# Substitutions in a minibinder against a DUF493 family protein

The target is a DUF493 family protein from a Flavobacteriales bacterium.

Target sequence: MRIFAADMDDEKREDLRQKLEAFHTWPSVYIYKFIFPTDIDKLAELKERFPEDVEYSLKSSSTGKYTSVTIKEMVLSADVIFQRYEDVSEIEGIISL

Starting binder sequence: PTEEDFIEAIDFILRELLEYSGDLDLAANVLRDQAPNIFPGMLTEEEFERYLSIVYNEVRAEQ

Folding the sequences together gives this model.
Amino acid sequence: MRIFAADMDDEKREDLRQKLEAFHTWPSVYIYKFIFPTDIDKLAELKERFPEDVEYSLKSSSTGKYTSVTIKEMVLSADVIFQRYEDVSEIEGIISL
Amino acid sequence: PTEEDFIEAIDFILRELLEYSGDLDLAANVLRDQAPNIFPGMLTEEEFERYLSIVYNEVRAEQ
Repeated sequence: MRIFAADMDDEKREDLRQKLEAFHTWPSVYIYKFIFPTDIDKLAELKERFPEDVEYSLKSSSTGKYTSVTIKEMVLSADVIFQRYEDVSEIEGIISL
Repeated sequence: PTEEDFIEAIDFILRELLEYSGDLDLAANVLRDQAPNIFPGMLTEEEFERYLSIVYNEVRAEQ
């Protein structure tokens, strides 16, 4: 389910990369999903990590305390996906699904 | 954060995982596996399982 975790060792990372390469033909649309306690500054930080032209969709939890962002990006390789997750990992408090 | 805050978070995450997987039991197992990363030091295992059970049953009843 979650593709990238901060504590993923090199062996697990390479295995995931090979699976991504095996199941996709490039370029491909990749769908990311991120969840965080609702915070307009975090949303802005998240958007800065992606090209301006990617498609964004937002959802809110029932009381609005949590935000889910779904991002669709046309990516040229699995390396782009890993780079996006690494870039997002620099933002505190974002859950990458 | 209150008990209600944790239940809301778990509800939201479980439903997002269900959307991806199409399988509620798989979604619950993934959430359980990831709980230490999502709620670091915030919940005992007993508290988490209680909240997950509440949310799971609610979602299951809707299916």

All structures and outcomes here are computed predictions, not laboratory measurements.

## The binder's helices and the target residues they face

Round 1 makes two substitutions in helix 1 of the starting binder, our first incumbent: D to Q at position 5 and F to M at position 12. D5 forms a salt bridge with target K65, while F12 rests against target I35, K59 to S61 and Y66 to S68. What the pair produces is weaker predicted binding. The variant cannot be placed reliably on the target. Losing the charge, the ring or both could be responsible.

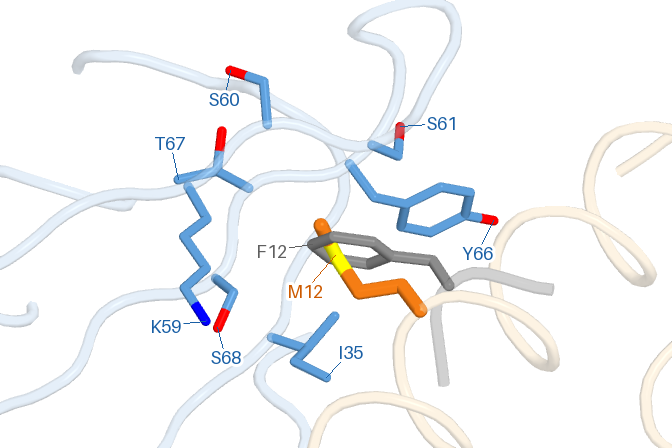
F to M at position 12, with the old side chain gray, the new one orange and target residues, including I35, S61 and Y66, blue. Each close-up shows one of several predicted models, with close polar atoms joined by dashes; the text goes by what most predictions agree on, which may be fewer bonds.

Round 2 changes E to D at position 16. E16 forms salt bridges with target K33 and K59, hydrogen bonds to target S68 and touches target I35. The result is a loss of predicted affinity, and the binding arrangement becomes uncertain. Aspartate keeps the charge but is one methylene shorter, which suggests that reach matters here.

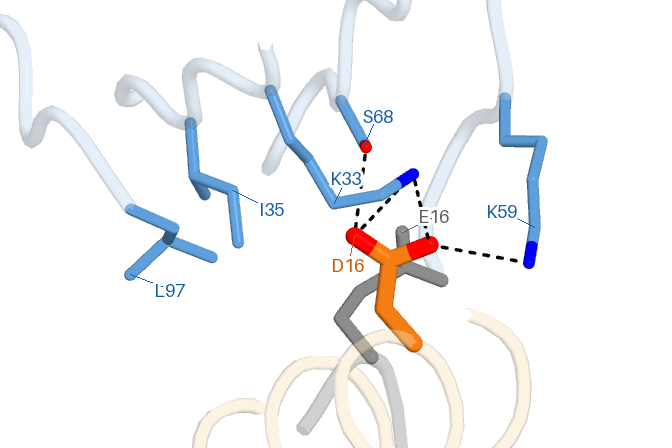
E to D at position 16, beside target K33, I35, K59 and S68.

Round 3 tries F to S at position 12, replacing the ring that lies across the target's strands. This variant is thought to leave the binder far less able to bind, and no dependable complex emerges. A small polar side chain probably cannot cover the surface that phenylalanine buries.

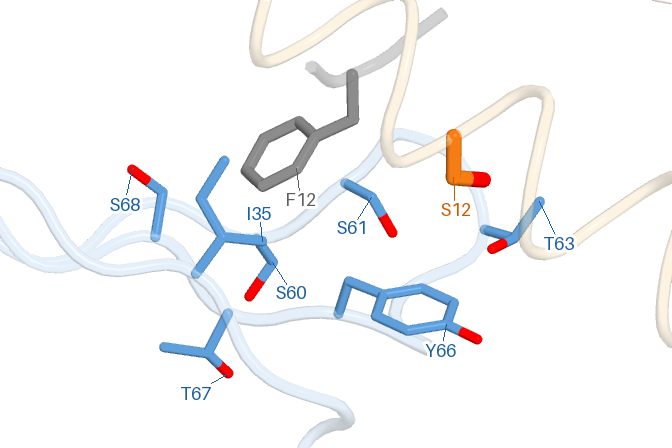
F to S at position 12, among target I35, S60, S61, Y66 and S68.

Round 4 combines E to Q at position 8 with A to W at position 9. E8 hydrogen bonds to S61 and T63 in a target loop, and A9 sits against target Y66. The variant is predicted to perform worse than the incumbent, with its placement unresolved. The neutral amide may be a poorer hydrogen bond acceptor, or tryptophan may crowd a site suited to alanine; the two effects cannot be separated.

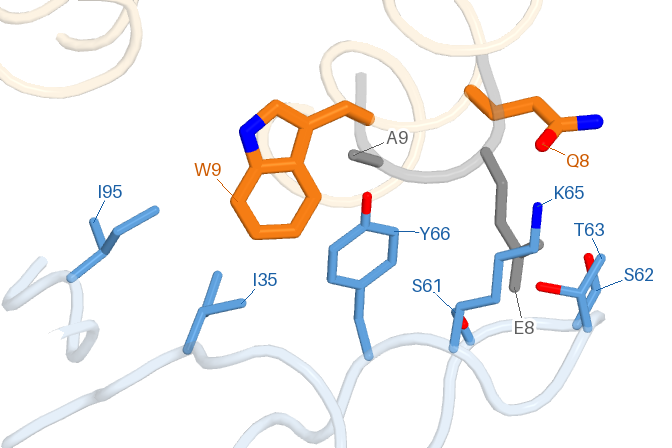
E to Q at position 8 and A to W at position 9, near target S61, T63, K65 and Y66.

Round 5 changes N to W at position 37, on helix 2, where the asparagine has no consistent contact with the target. Predicted binding is essentially unaltered, so the incumbent stays. The tryptophan reaches target D7, but a ring against a small acidic residue may offer little. An added contact need not mean added affinity.

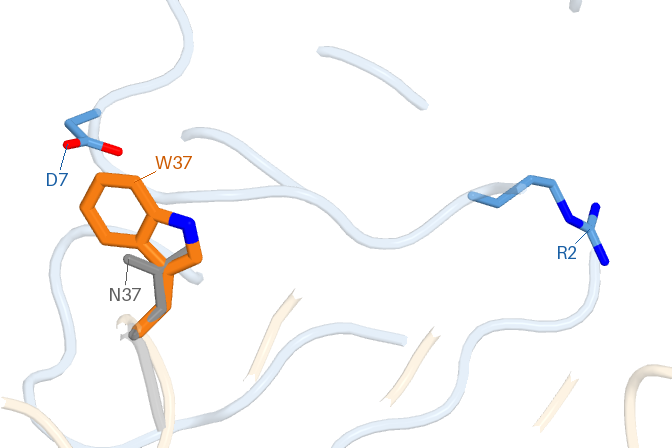
N to W at position 37, with target R2 and D7.

Round 6 introduces F to K at position 12, whose ring contacts target I35, K59 and Y66, among others. The outcome is a large loss of predicted affinity, with no trustworthy bound structure. Lysine lacks the flat ring and would bring a positive charge close to target K59, both plausible penalties.

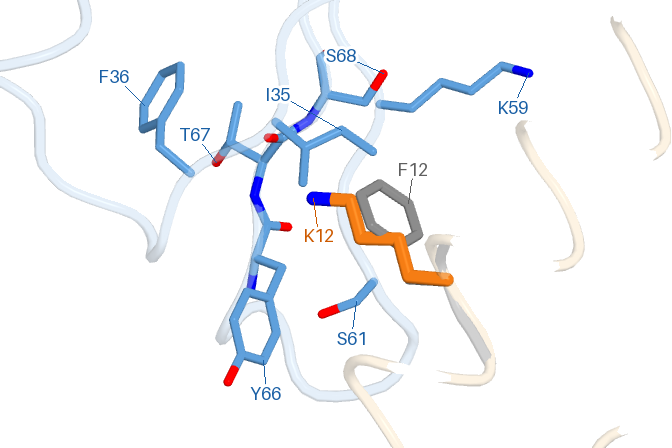
F to K at position 12, laid onto the incumbent's pose, with target I35, K59, Y66 and S68.

Round 7 tests E to Y at position 8. The glutamate hydrogen bonds to target S61 and T63, including the latter's backbone, and touches target K65. The binder is expected to be far less able to bind, and its position on the target is uncertain. The target loop likely favors a compact carboxylate over a bulky phenol.

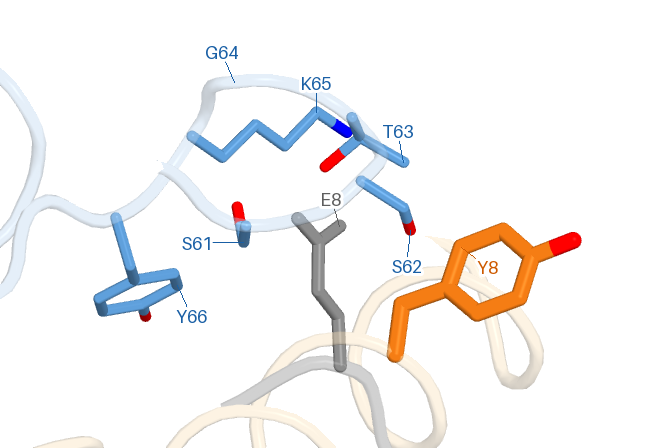
E to Y at position 8, beside the target stretch from S61 to Y66.

Round 8 changes D to F at position 5, the acid paired with target K65. In the prediction, this variant performs worse than the incumbent. Its contacts cannot be read with confidence, but phenylalanine cannot form a salt bridge, which may explain the decline.

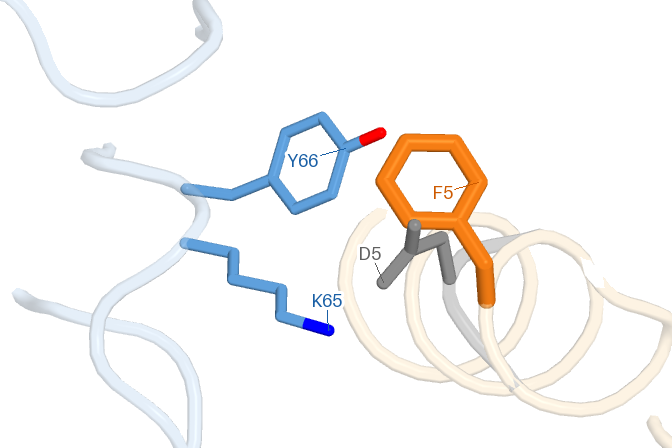
D to F at position 5, near target K65 and Y66.

## Helix 1 near the target's termini

Round 9 changes Y to K at position 20, where the tyrosine leans on target K33 and the C-terminal L97. What this produces is much tighter predicted binding, and the variant becomes the incumbent. K20 touches target M1 and K33 and hydrogen bonds to the backbones of target I31 and L97. Binder E19 also gains contact with target K33. The flexible lysine probably delivers its amino group to backbone oxygens that tyrosine does not engage.

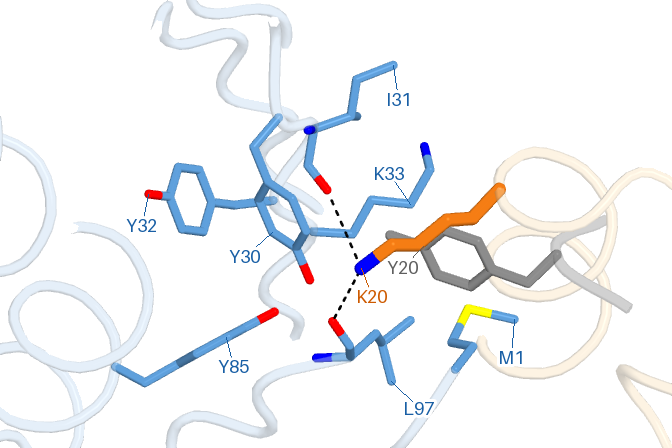
Y to K at position 20, with target M1, I31, K33 and L97.

Round 10 pairs E to S at position 16 with K to T at position 20. E16 bridges target K33 and K59, while K20 bonds to the target backbone. The pair brings a loss of predicted affinity. S16 only grazes target K33, I35 and L97, T20 hardly reaches target M1, and binder E19 no longer rests on target K33. Both replacements seem too short for the old interactions, though their separate costs are unknown.

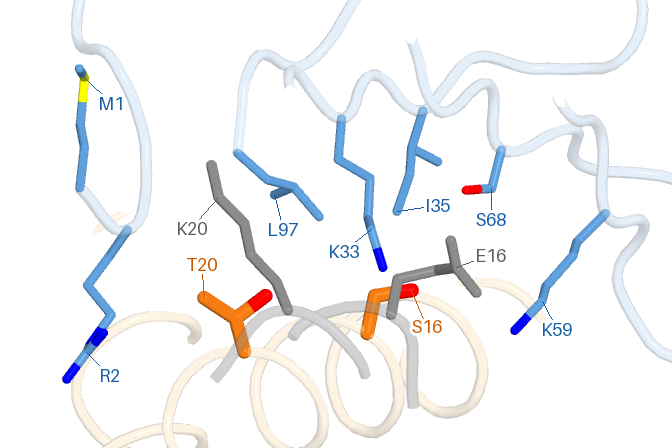
E to S at position 16 and K to T at position 20, with target M1, K33, I35, K59 and L97.

Round 11 makes a single substitution, K to F at position 20, replacing the lysine bonded to target I31 and L97. This is thought to leave the binder far less able to bind. F20 lies against target R2, K33 and L97 without those hydrogen bonds. Binder L17, E19 and Q34 also lose their packing with target M1, K33 and I3, respectively. In this setting, the ring apparently fails to repay what is lost.

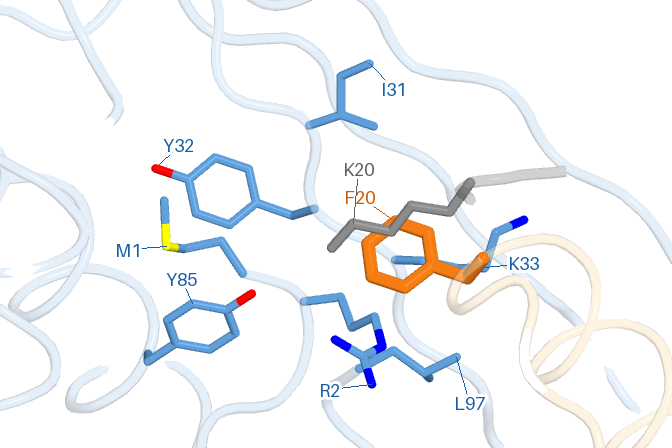
K to F at position 20, among target M1, R2, I31, K33 and L97.

Round 12 changes L to I at position 17, where the leucine touches target M1 and L97. The variant is predicted to perform better than the incumbent and replaces it, carrying K20 along. I17 keeps only the contact with target L97. Binder I13, E16 and Q34 gain packing against target Y66, K59 and I95, respectively, while binder E8 gives up its hydrogen bonds to target S61 and the T63 backbone. Isoleucine branches closer to the main chain, so the benefit may come from a shift in how the whole binder sits.

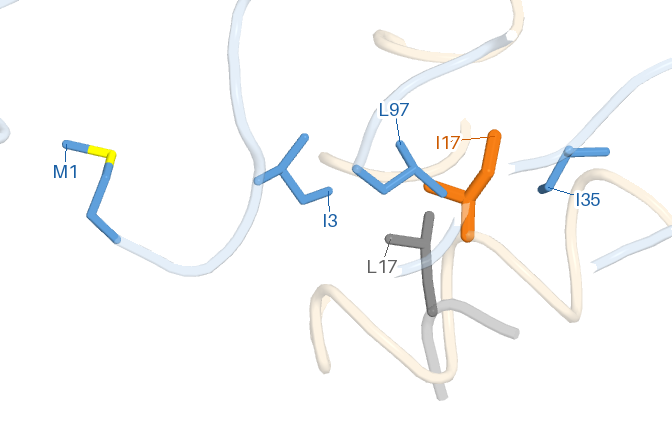
L to I at position 17, near target M1, I3, I35 and L97.

Round 13 tries I to K at position 17, replacing the side chain that rests on target L97. What it produces is much weaker predicted binding. K17 still touches that leucine, and binder E8 trades a bond to target S62 for its earlier ones. However, binder I13 loses target Y66, and binder K20 loses its bond to target I31. A charge is probably unwelcome in this nonpolar spot and may disturb the neighboring fit.

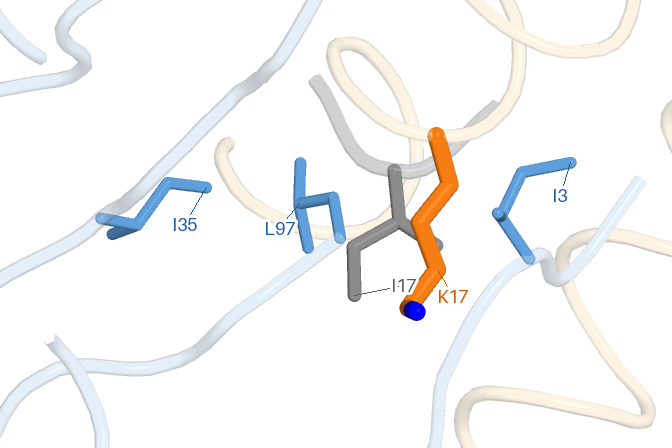
I to K at position 17, beside target I3, I35 and L97.

## Along the length of helix 1

Round 14 combines F to Y at position 12 with K to L at position 20. F12 covers target K59 to S61 and Y66 to S68, and K20 bonds to the backbones of target I31 and L97. Predicted affinity falls sharply. Y12 touches target I35, S61 and Y66 and hydrogen bonds to target S68, while L20 meets only target R2. The added hydroxyl may displace the ring, and leucine cannot replace lysine's hydrogen bonds; either could dominate.

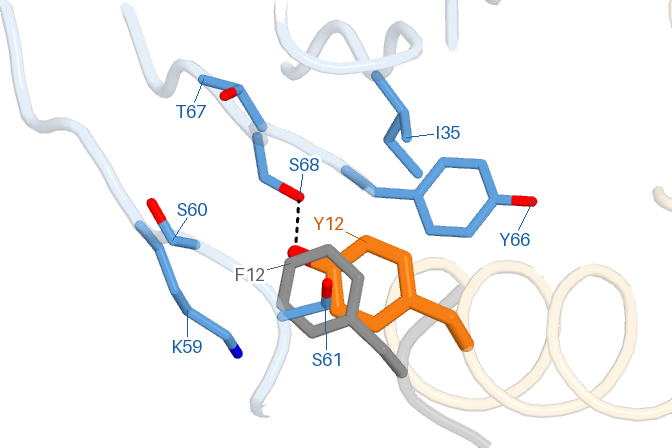
F to Y at position 12, with target I35, S61, Y66 and S68.

Round 15 changes F to H at position 12 and K to D at position 20, again replacing the ring on the target's strands and the lysine bonded to its backbone. The binder is expected to be far less able to bind. H12 touches target I35, S61 and Y66, a narrower patch than before. D20 forms a salt bridge with target K33 but makes neither backbone bond. The new charge pair seems insufficient to offset the combined losses.

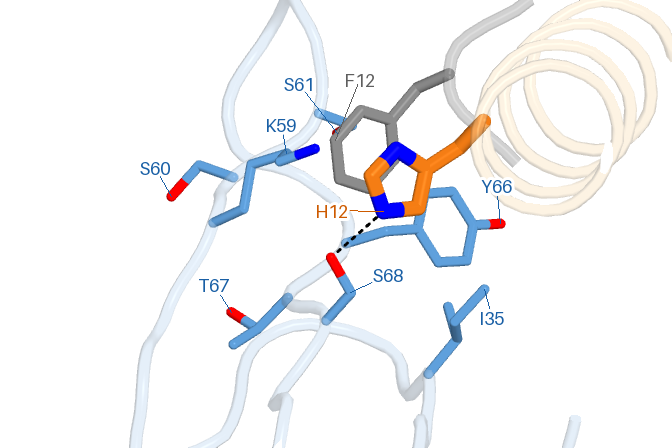
F to H at position 12, with target I35, K59, S61 and Y66.

Round 16 pairs D to E at position 5 with K to F at position 20. In the incumbent, D5 only brushes target K65, while K20 touches target K33 and bonds to target I31 and L97. The variant is predicted to perform better than the incumbent, and both substitutions are carried forward. The longer E5 forms a salt bridge with target K65, and F20 nestles against target R2, I31, K33 and L97. Binder N37 gains hydrogen bonds to the backbones of target G93 and I94, though binder E19 loses its packing against target K33.

Compare round 11, where K to F at position 20 alone is strongly disfavored. The ring now comes with both E5 and I17. The salt bridge may outweigh a cost at position 20, or isoleucine may seat the helix in a way that suits the ring. No variant distinguishes these explanations.

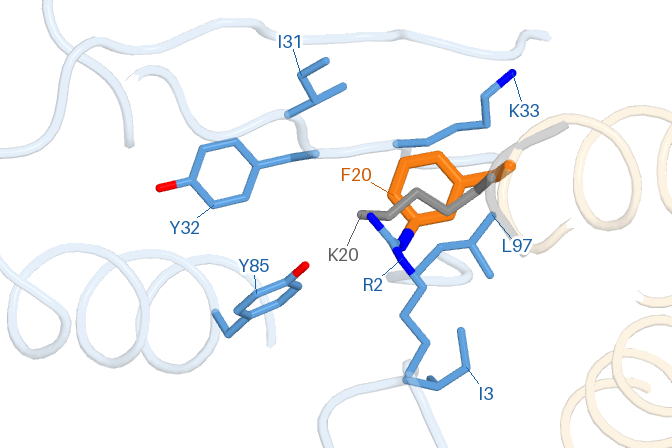
K to F at position 20, among target R2, I31, K33 and L97.

## The loop after helix 2

Round 17 changes F to V at position 39, a binder loop residue that rests against target Y66. What this produces is weaker predicted binding, and the incumbent stays. V39 scarcely reaches the tyrosine, and binder N37 loses its bonds to target G93 and I94. The larger ring probably supplies direct packing and helps hold the end of helix 2 in place.

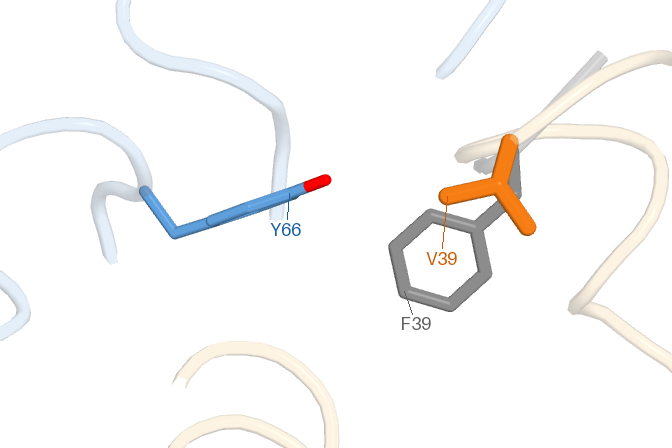
F to V at position 39, beside target Y66.

## The interface as a whole

The best design overall comes from round 16 and is predicted to bind far better than the start. Its net substitutions are D to E at position 5, L to I at position 17 and Y to F at position 20.

Final binder sequence: PTEEEFIEAIDFILREILEFSGDLDLAANVLRDQAPNIFPGMLTEEEFERYLSIVYNEVRAEQ

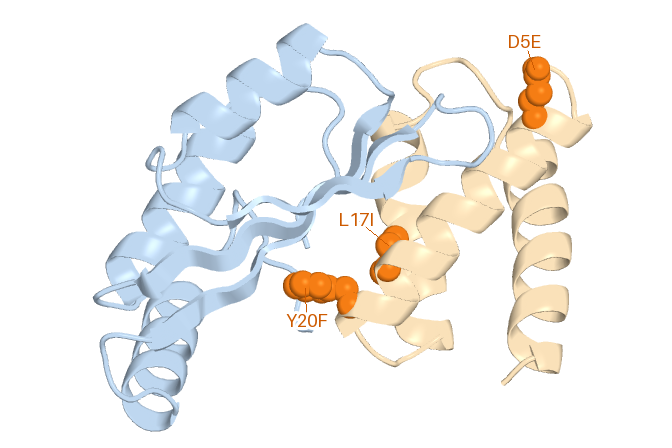
The final complex, with the target pale blue, the binder pale orange and the side chains that differ from the start as orange spheres.

The predictions favor an interface carried by helix 1, with phenylalanine at position 12 lying across the target's strands. They also favor acids with enough reach: glutamate at position 16 for target K33, K59 and S68, at position 8 for the loop around target T63, and at position 5 for target K65. Binder E19 also pairs with target K33 and K59, though it is never varied.

Position 17 does best with nonpolar isoleucine against target L97. Position 20 depends on context: lysine is favored over tyrosine and phenylalanine alongside D5 and L17, while the best design carries phenylalanine alongside E5 and I17. Beyond helix 1, the predictions favor phenylalanine at position 39 against target Y66, with binder N37 and I38 meeting the target around G93 to I95.

They disfavor small polar or charged residues at position 12, a shorter acid at 16, aromatic replacements for the acids at 5 and 8, lysine at 17 and valine at 39. Tryptophan at 9, methionine, tyrosine or histidine at 12, and threonine, leucine or aspartate at 20 also warrant caution, although each appears only alongside another substitution.